# Side-chain swaps in a minibinder against a VOC family protein

The target was a VOC family protein from the Terrabacteria group.

Target sequence: MIGLGNNVHVFAKPHRREAMRHLFEDLLQCGPVVTIEHPGMAEPMLIVRFPEGGSLSIEFTPDASDSEEPRLATWLELRTQEPITAIDALRSARIREVKHPGHPFYFMAPGGLVFTIVSATP

Starting binder sequence: SLGGSGSDEERRRALEREARRIVAELRAMGYEVTGEPDASFANGLDWVLDYARALAEKYVPTIRLEKSPDGRSTIVLRVTPAEEAARR

Here is the predicted structure of the unmutated complex.
Amino acid sequence: MIGLGNNVHVFAKPHRREAMRHLFEDLLQCGPVVTIEHPGMAEPMLIVRFPEGGSLSIEFTPDASDSEEPRLATWLELRTQEPITAIDALRSARIREVKHPGHPFYFMAPGGLVFTIVSATP
Amino acid sequence: SLGGSGSDEERRRALEREARRIVAELRAMGYEVTGEPDASFANGLDWVLDYARALAEKYVPTIRLEKSPDGRSTIVLRVTPAEEAARR
């Protein structure tokens, strides 16, 4: 029997590091990120541990896909007990919104990854 | 003591105790932890503890608790493959 795990691994260009940290640590309030220095990687990774569960590991490499436009690839769903607060923080920081059917709010992370914010269910 | 509201102070103290407990547990597992734990590290340390329990057989972590000049807390985890660490 196969299941989907609690971690998603994404790639970003090295110059996106501070913007990624800022998005998750400061704007989305996920708490301090963990930096992992791995001998097989030239750049340290960032780990975001989401307060409501799950984690996102961000590997920085020049080989990562990168765009100033929303990438039509894998889009991710973030869950929160306070979706209005999260959306307001992103809008106040002028994070780019993405229009697309399905959810009322999508946003573009540094490098073009797309997320939505949804209410956590009981 | 903080001098703030009781519930904020209680939450800070609880988080500090948790951070110190996790550091003690990591050290009991044989890992090096440097830096002074405080409340700001608790959430990240919880992740580090889960990582150490799940993947320690592949990697041996060393943990640094750092504060930047602007007061931002960072947990830096350096991993070494277990075979390499055993040779030392």

All structures and binding effects described here were predicted by computation, and none was measured.

## 1. Val76Arg

Val76, on the binder's second strand, rested against target Glu37 in the starting design. With Val76Arg, the predicted association with the target seemed to improve, and this became the best design so far. The arginine only grazed target Thr35, but binder Ile75 gained a backbone hydrogen bond with target Val33, and binder Asn43 bonded to the backbone of target Arg49. The benefit may have come from a small adjustment of the pose more than from the arginine's own contacts.

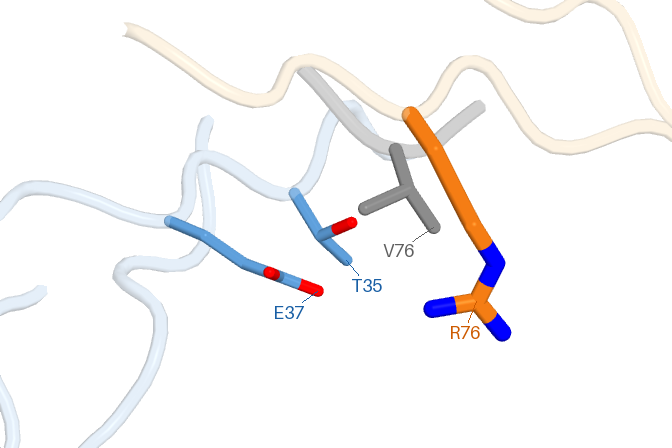
Val76Arg beside target Thr35 and Glu37, with the old side chain in gray, the new one in orange and target residues in blue. Each close-up shows one of several predicted models, with close polar atoms joined by dashes; the description keeps to bonds found in a majority of the models.

## 2. Gly44Ala and Leu77Val

Gly44, in the binder's second helix, brushed target Val34, while binder Leu77 lay against target Ile36 and paired its backbone with target Thr35 and Glu37. Relative to the best design so far, the two swaps were predicted to be highly beneficial for binding, and both were carried forward. Ala44 settled against target Pro32, and Val77 retained the leucine's contacts, although the binder lost the Asn43 hydrogen bond and a salt bridge from its Arg78 to target Glu37. Alanine favors helices and valine favors strands, so either may have steadied the binding surface, but their contributions could not be separated.

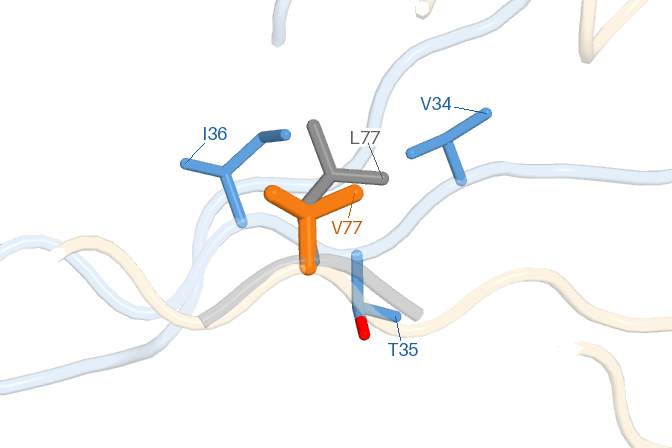
Leu77Val with target Val34, Thr35 and Ile36.

## 3. Arg76Val

Binder Arg76, which only skimmed target Thr35, was changed back to valine. In short, the prediction was likely no change in binding, and arginine stayed. Val76 again met target Glu37, binder Trp47 gained contact with target Val34, and binder Thr74 hydrogen-bonded to the backbone of target Val33. The earlier advantage of arginine apparently depended on the surrounding sequence.

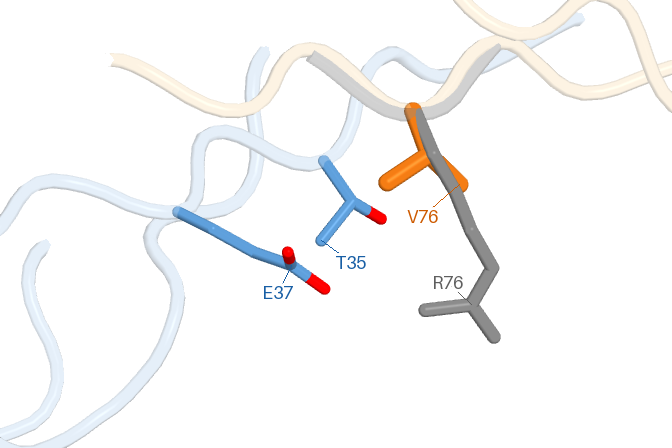
Arg76Val with target Thr35 and Glu37.

## 4. Arg78Lys

Arg78, on the binder's second strand, lay against target Glu37. In terms of predicted binding, Arg78Lys left the binder about on par with the best design so far, and it was not adopted. Lysine made the same contact, suggesting that either long, positively charged side chain suited this acidic neighbor.

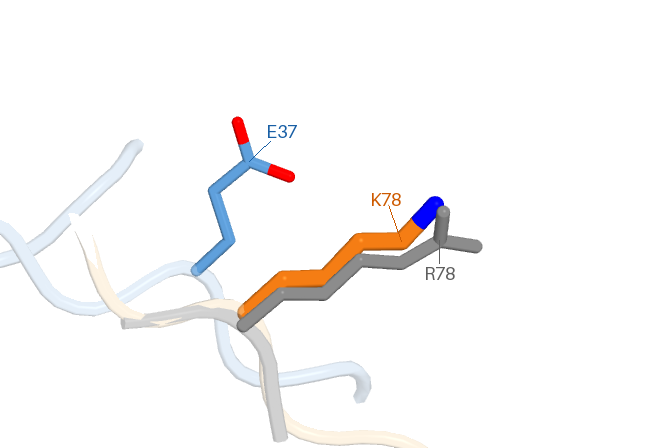
Arg78Lys next to target Glu37.

## 5. Ala44Leu

Binder Ala44 sat against Pro32 in a target loop. With Ala44Leu, the modelled association seemed to deteriorate sharply, so alanine was retained. Leucine reached target Pro32, Val33 and Val34, and binder Trp47, Thr74 and Arg76 also gained contacts. The extra contacts did not explain the decline, though a bulky side chain may have crowded the space between the helix and the target.

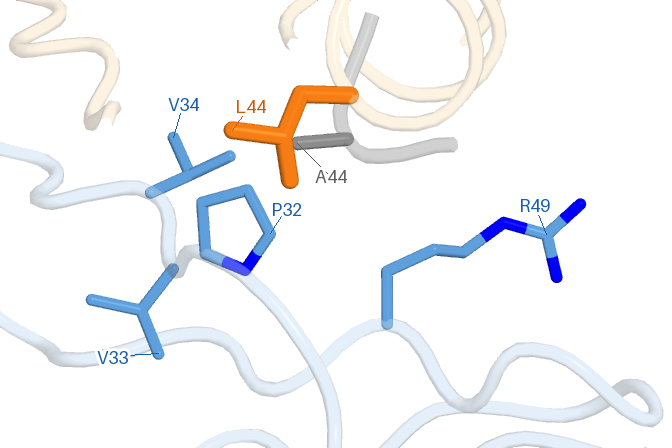
Ala44Leu among target Pro32, Val33, Val34 and Arg49.

## 6. Tyr51Arg and Thr74Ile

Tyr51 in the binder's second helix leaned on target Ile36, and Thr74 on its second strand lightly touched target Pro32 and Val33. The pair of swaps was computed to be detrimental to binding relative to the best design so far, and neither was kept. Neither new side chain held a steady contact with the target. Binder Asn43 and Trp47 gained interactions, whereas binder Ala44 parted from target Pro32, binder Arg72 stopped packing against target Glu25, and binder Ile75 lost its backbone bond to target Val33. Replacing an aromatic ring with a charge beside nonpolar Ile36 was a plausible cause, but that swap was not tested alone.

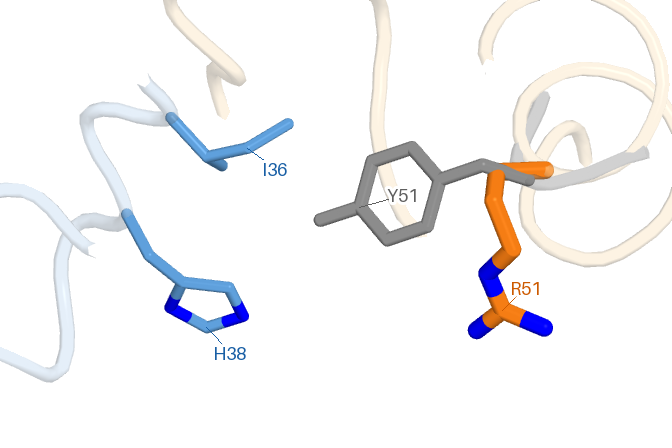
Tyr51Arg with target Ile36 and His38.

## 7. Ile75Asn

Binder Ile75 covered target Val34 and formed backbone hydrogen bonds with target Val33 and Thr35. Put briefly, Ile75Asn was expected to bind far worse, and isoleucine stayed. The variant could not be placed on the target with confidence, so its contacts were unknown. Asparagine is polar and a poor strand former, and it probably undermined both the hydrophobic contact and the strand pairing.

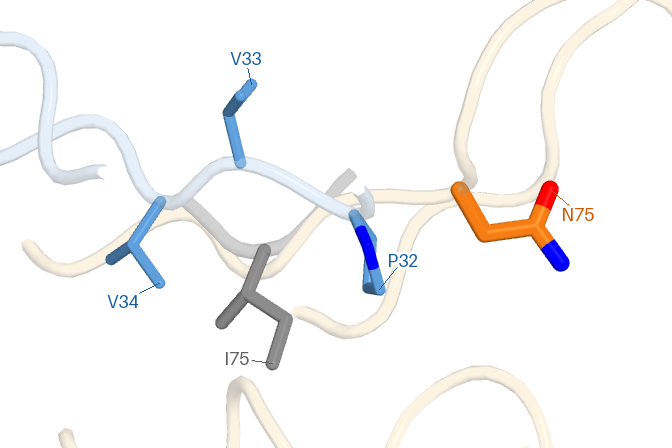
Ile75Asn laid onto the earlier design's pose, with target Pro32, Val33 and Val34.

## 8. Thr74Met

Binder Thr74 made only glancing contact with target Pro32 and Val33. For predicted binding, Thr74Met presumably put the binder level with the best design so far, which remained unchanged. Methionine touched the same residues just as lightly. This side chain therefore seemed to matter little, which pointed tentatively to Tyr51Arg as the costly swap in design 6.

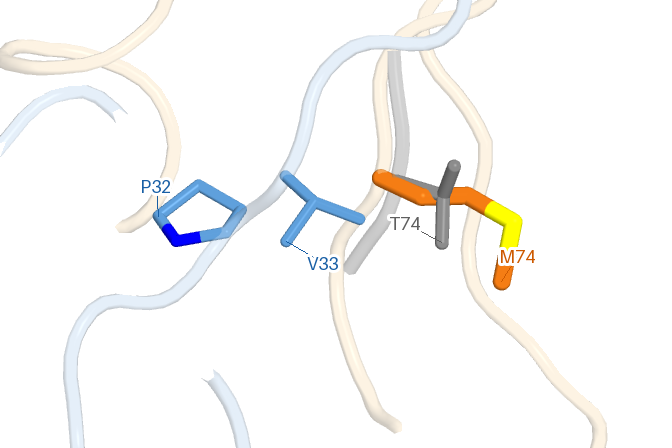
Thr74Met near target Pro32 and Val33.

## 9. Phe41Met

Phe41, in the binder's second helix, just reached target Pro32. With Phe41Met, the computed association seemed to improve, and this became the best design so far. Methionine also only brushed Pro32, but binder Arg76 now rested on target Thr35 and formed a salt bridge with target Glu37. Packing was lost between binder Ala44 and Ser73 and target Pro32, and between binder Arg72 and target Glu25. The local contact did not explain the gain; a flexible, unbranched side chain may have let the binder settle differently.

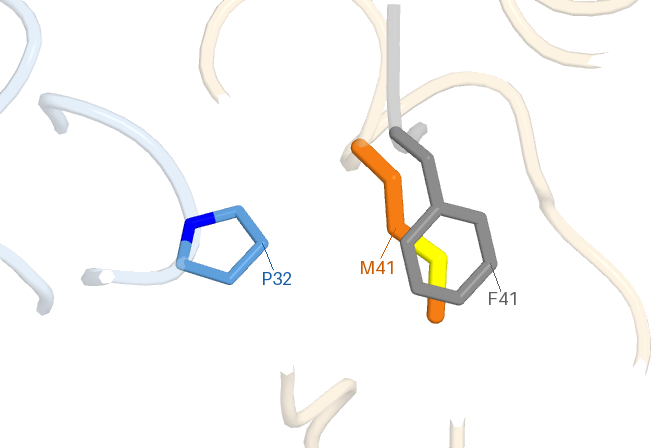
Phe41Met beside target Pro32.

## 10. Arg78Tyr and Val79Arg

Binder Arg78 contacted target Glu37, while binder Val79 paired its backbone with that residue and lay against target His38. Relative to the best design so far, these swaps were predicted to be severely detrimental to binding, and both were dropped. No reliable bound arrangement emerged. Removing a positive charge near Glu37, putting a long charged residue in place of the compact valine, or both, may have disrupted this end of the paired strands.

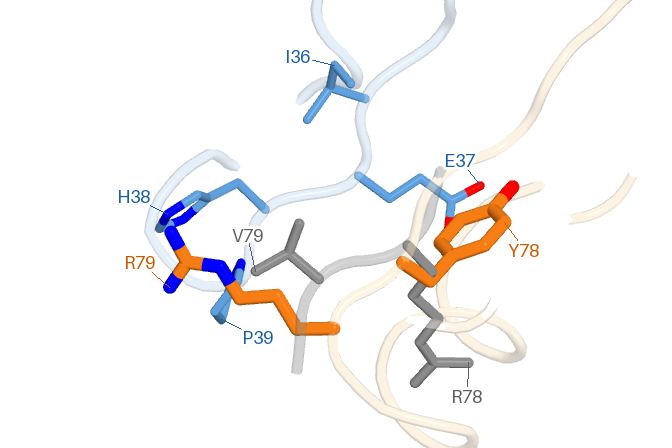
Arg78Tyr and Val79Arg laid onto the earlier design's pose, with target Ile36, Glu37, His38 and Pro39.

## 11. Ala44Arg

In the best design so far, binder Ala44 lightly touched target Pro32, Val34 and Arg49. The prediction for Ala44Arg, in short, was much worse binding, and alanine was kept. Arginine hydrogen-bonded to the backbones of target Cys30, Pro32 and Arg49 and pressed against target Gly31, Pro32 and Val34, while binder Arg76 lost its salt bridge to target Glu37. As with leucine, the likely problem was too much bulk, here perhaps compounded by the cost of burying a charge.

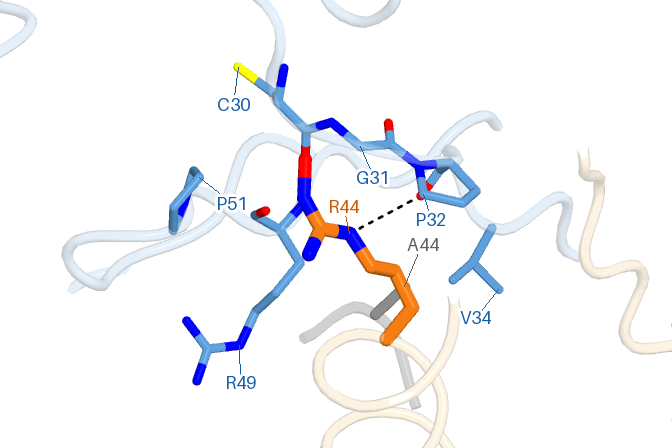
Ala44Arg among target Cys30, Gly31, Pro32, Val34, Arg49 and Pro51.

## 12. Met41Ile

Binder Met41 had only marginal contact with target Pro32. In terms of modelled binding, Met41Ile presumably made the binder inferior to the best design so far, so methionine stayed. Isoleucine sat more firmly against Pro32, evidently without benefit. Since methionine outranked both phenylalanine and isoleucine, flexibility may have counted for more here than hydrophobicity alone.

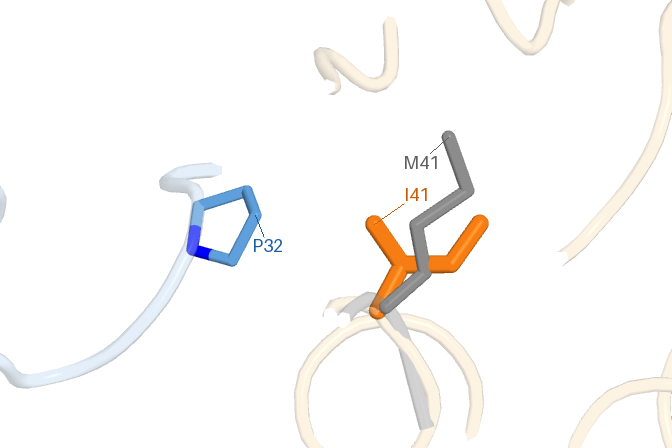
Met41Ile beside target Pro32.

## 13. Arg78Lys with Met41 present

Binder Arg78, still resting on target Glu37, was again swapped for lysine. With this swap, the predicted association seemed to hold, and arginine remained in the best design so far. Lys78 preserved the Glu37 contact, although binder Arg76 came away from target Thr35. As in design 4, the two basic residues appeared interchangeable.

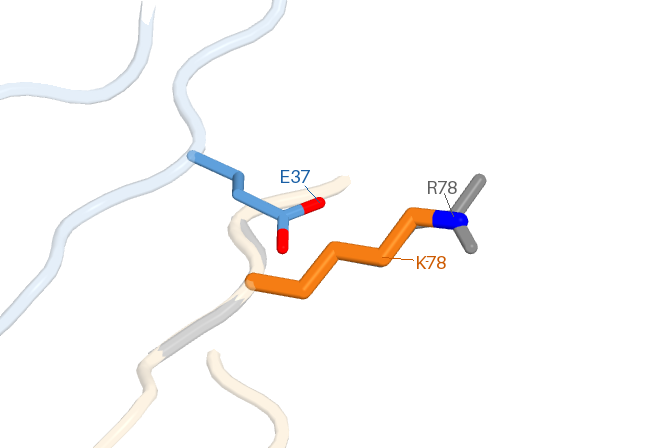
Arg78Lys with target Glu37.

## 14. Arg76Val with Met41 present

Binder Arg76 now lay along target Thr35 and formed a salt bridge with target Glu37. Relative to the best design so far, Arg76Val was computed to be roughly neutral for binding, and it was not carried forward. Valine contacted both target residues without the charge pair. The salt bridge probably contributed little, or valine's preference for strands made up for its loss.

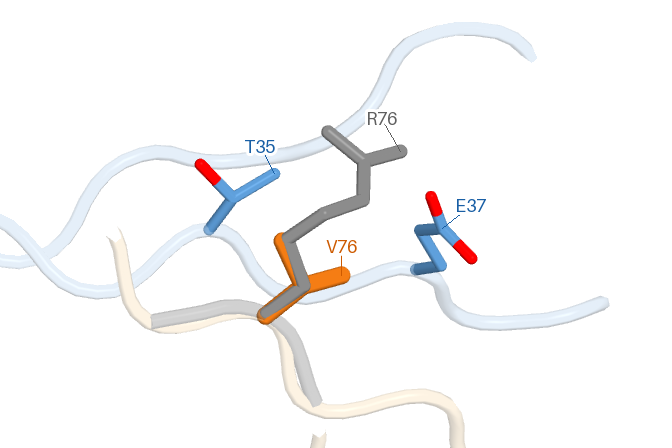
Arg76Val beside target Thr35 and Glu37.

## 15. Ala44Ile and Arg72Trp

Binder Ala44 grazed target Pro32, Val34 and Arg49, while binder Arg72 formed a salt bridge with Glu25 in a target helix, close to the like charge of target Arg21. In brief, the pair of swaps was predicted to give far worse binding, and neither was retained. Ile44 pressed on target Val34 and Arg49, and Trp72 lay against target Glu25 and hydrogen-bonded to target Asp26. Binder Ser73 and Ile75 gained contacts, but binder Val48 left target Val34, and binder Arg76 lost its interactions with target Thr35 and Glu37. Crowding at position 44 would fit the leucine and arginine results, although a cost from Trp72 could not be excluded.

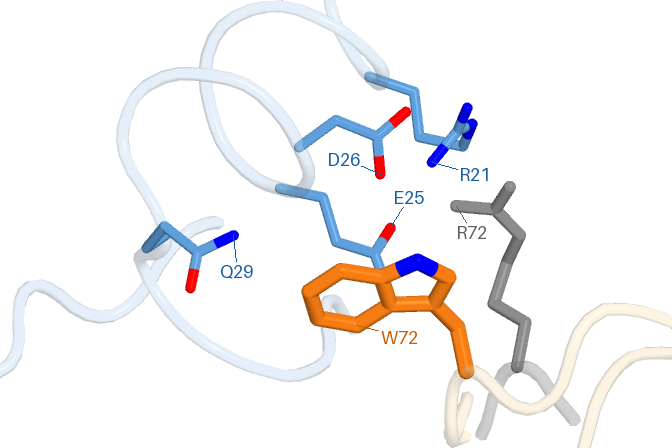
Arg72Trp with target Arg21, Glu25, Asp26 and Gln29.

## 16. Asn43Pro

Asn43, in the binder's second helix, skimmed target Arg49 and Pro51. For expected binding, Asn43Pro left the binder about equal to the best design so far, and asparagine stayed. Proline made the same faint contacts, binder Ser73 met target Pro32, and binder Arg76 lost its hold on target Thr35 and Glu37. Proline often disrupts helices, but it may have been tolerated because this position lay near the start of one.

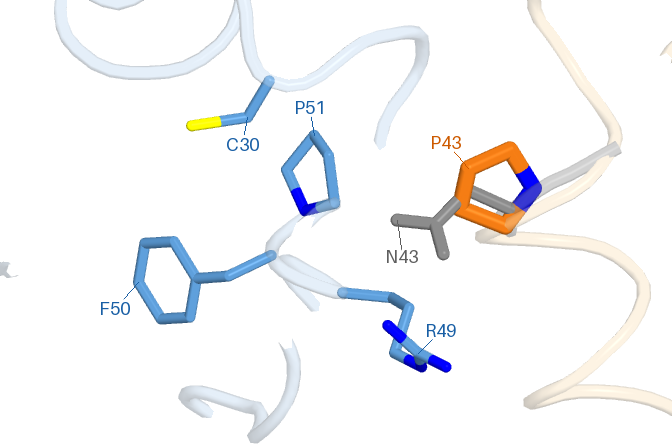
Asn43Pro with target Cys30, Arg49, Phe50 and Pro51.

## The best design and what the predictions favored

Design 9 was the best overall. It carried Phe41Met, Gly44Ala, Val76Arg and Leu77Val, had a confidently modelled interface, and was predicted to bind far better than the starting design.

Final binder sequence: SLGGSGSDEERRRALEREARRIVAELRAMGYEVTGEPDASMANALDWVLDYARALAEKYVPTIRLEKSPDGRSTIRVRVTPAEEAARR

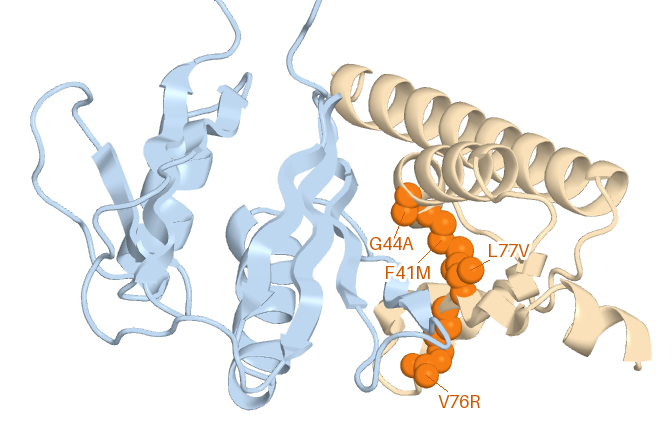
The whole final complex, with the target in pale blue, the binder in pale orange and the side chains that differ from the start as orange spheres.

The predictions favored a binder strand that paired its backbone with target Thr35 and Glu37 through positions 75, 77 and 79. Hydrophobic, β-branched residues suited these sites: binder Ile75 lay on target Pro32 and Val34, Val77 on target Val34 and Ile36, and Val79 on target His38. Binder Trp47, Val48 and Tyr51 extended the nonpolar cover over target Val34, Ile36 and Ile47, and binder Tyr59 and Pro81 met the target loop at His38 and Pro39. Salt bridges joined binder Asp46 to target Arg49 and binder Arg72 to target Glu25. None of these supporting residues was varied alone.

Near target Pro32, the predictions favored a small alanine at binder position 44 and a flexible methionine at 41, while positions 43, 74, 76 and 78 each accepted an alternative. They disfavored bulk at 44, even when it added contacts, and polar asparagine at 75. Arginine at 51 or 79 also appeared best avoided, although each was seen only alongside another swap.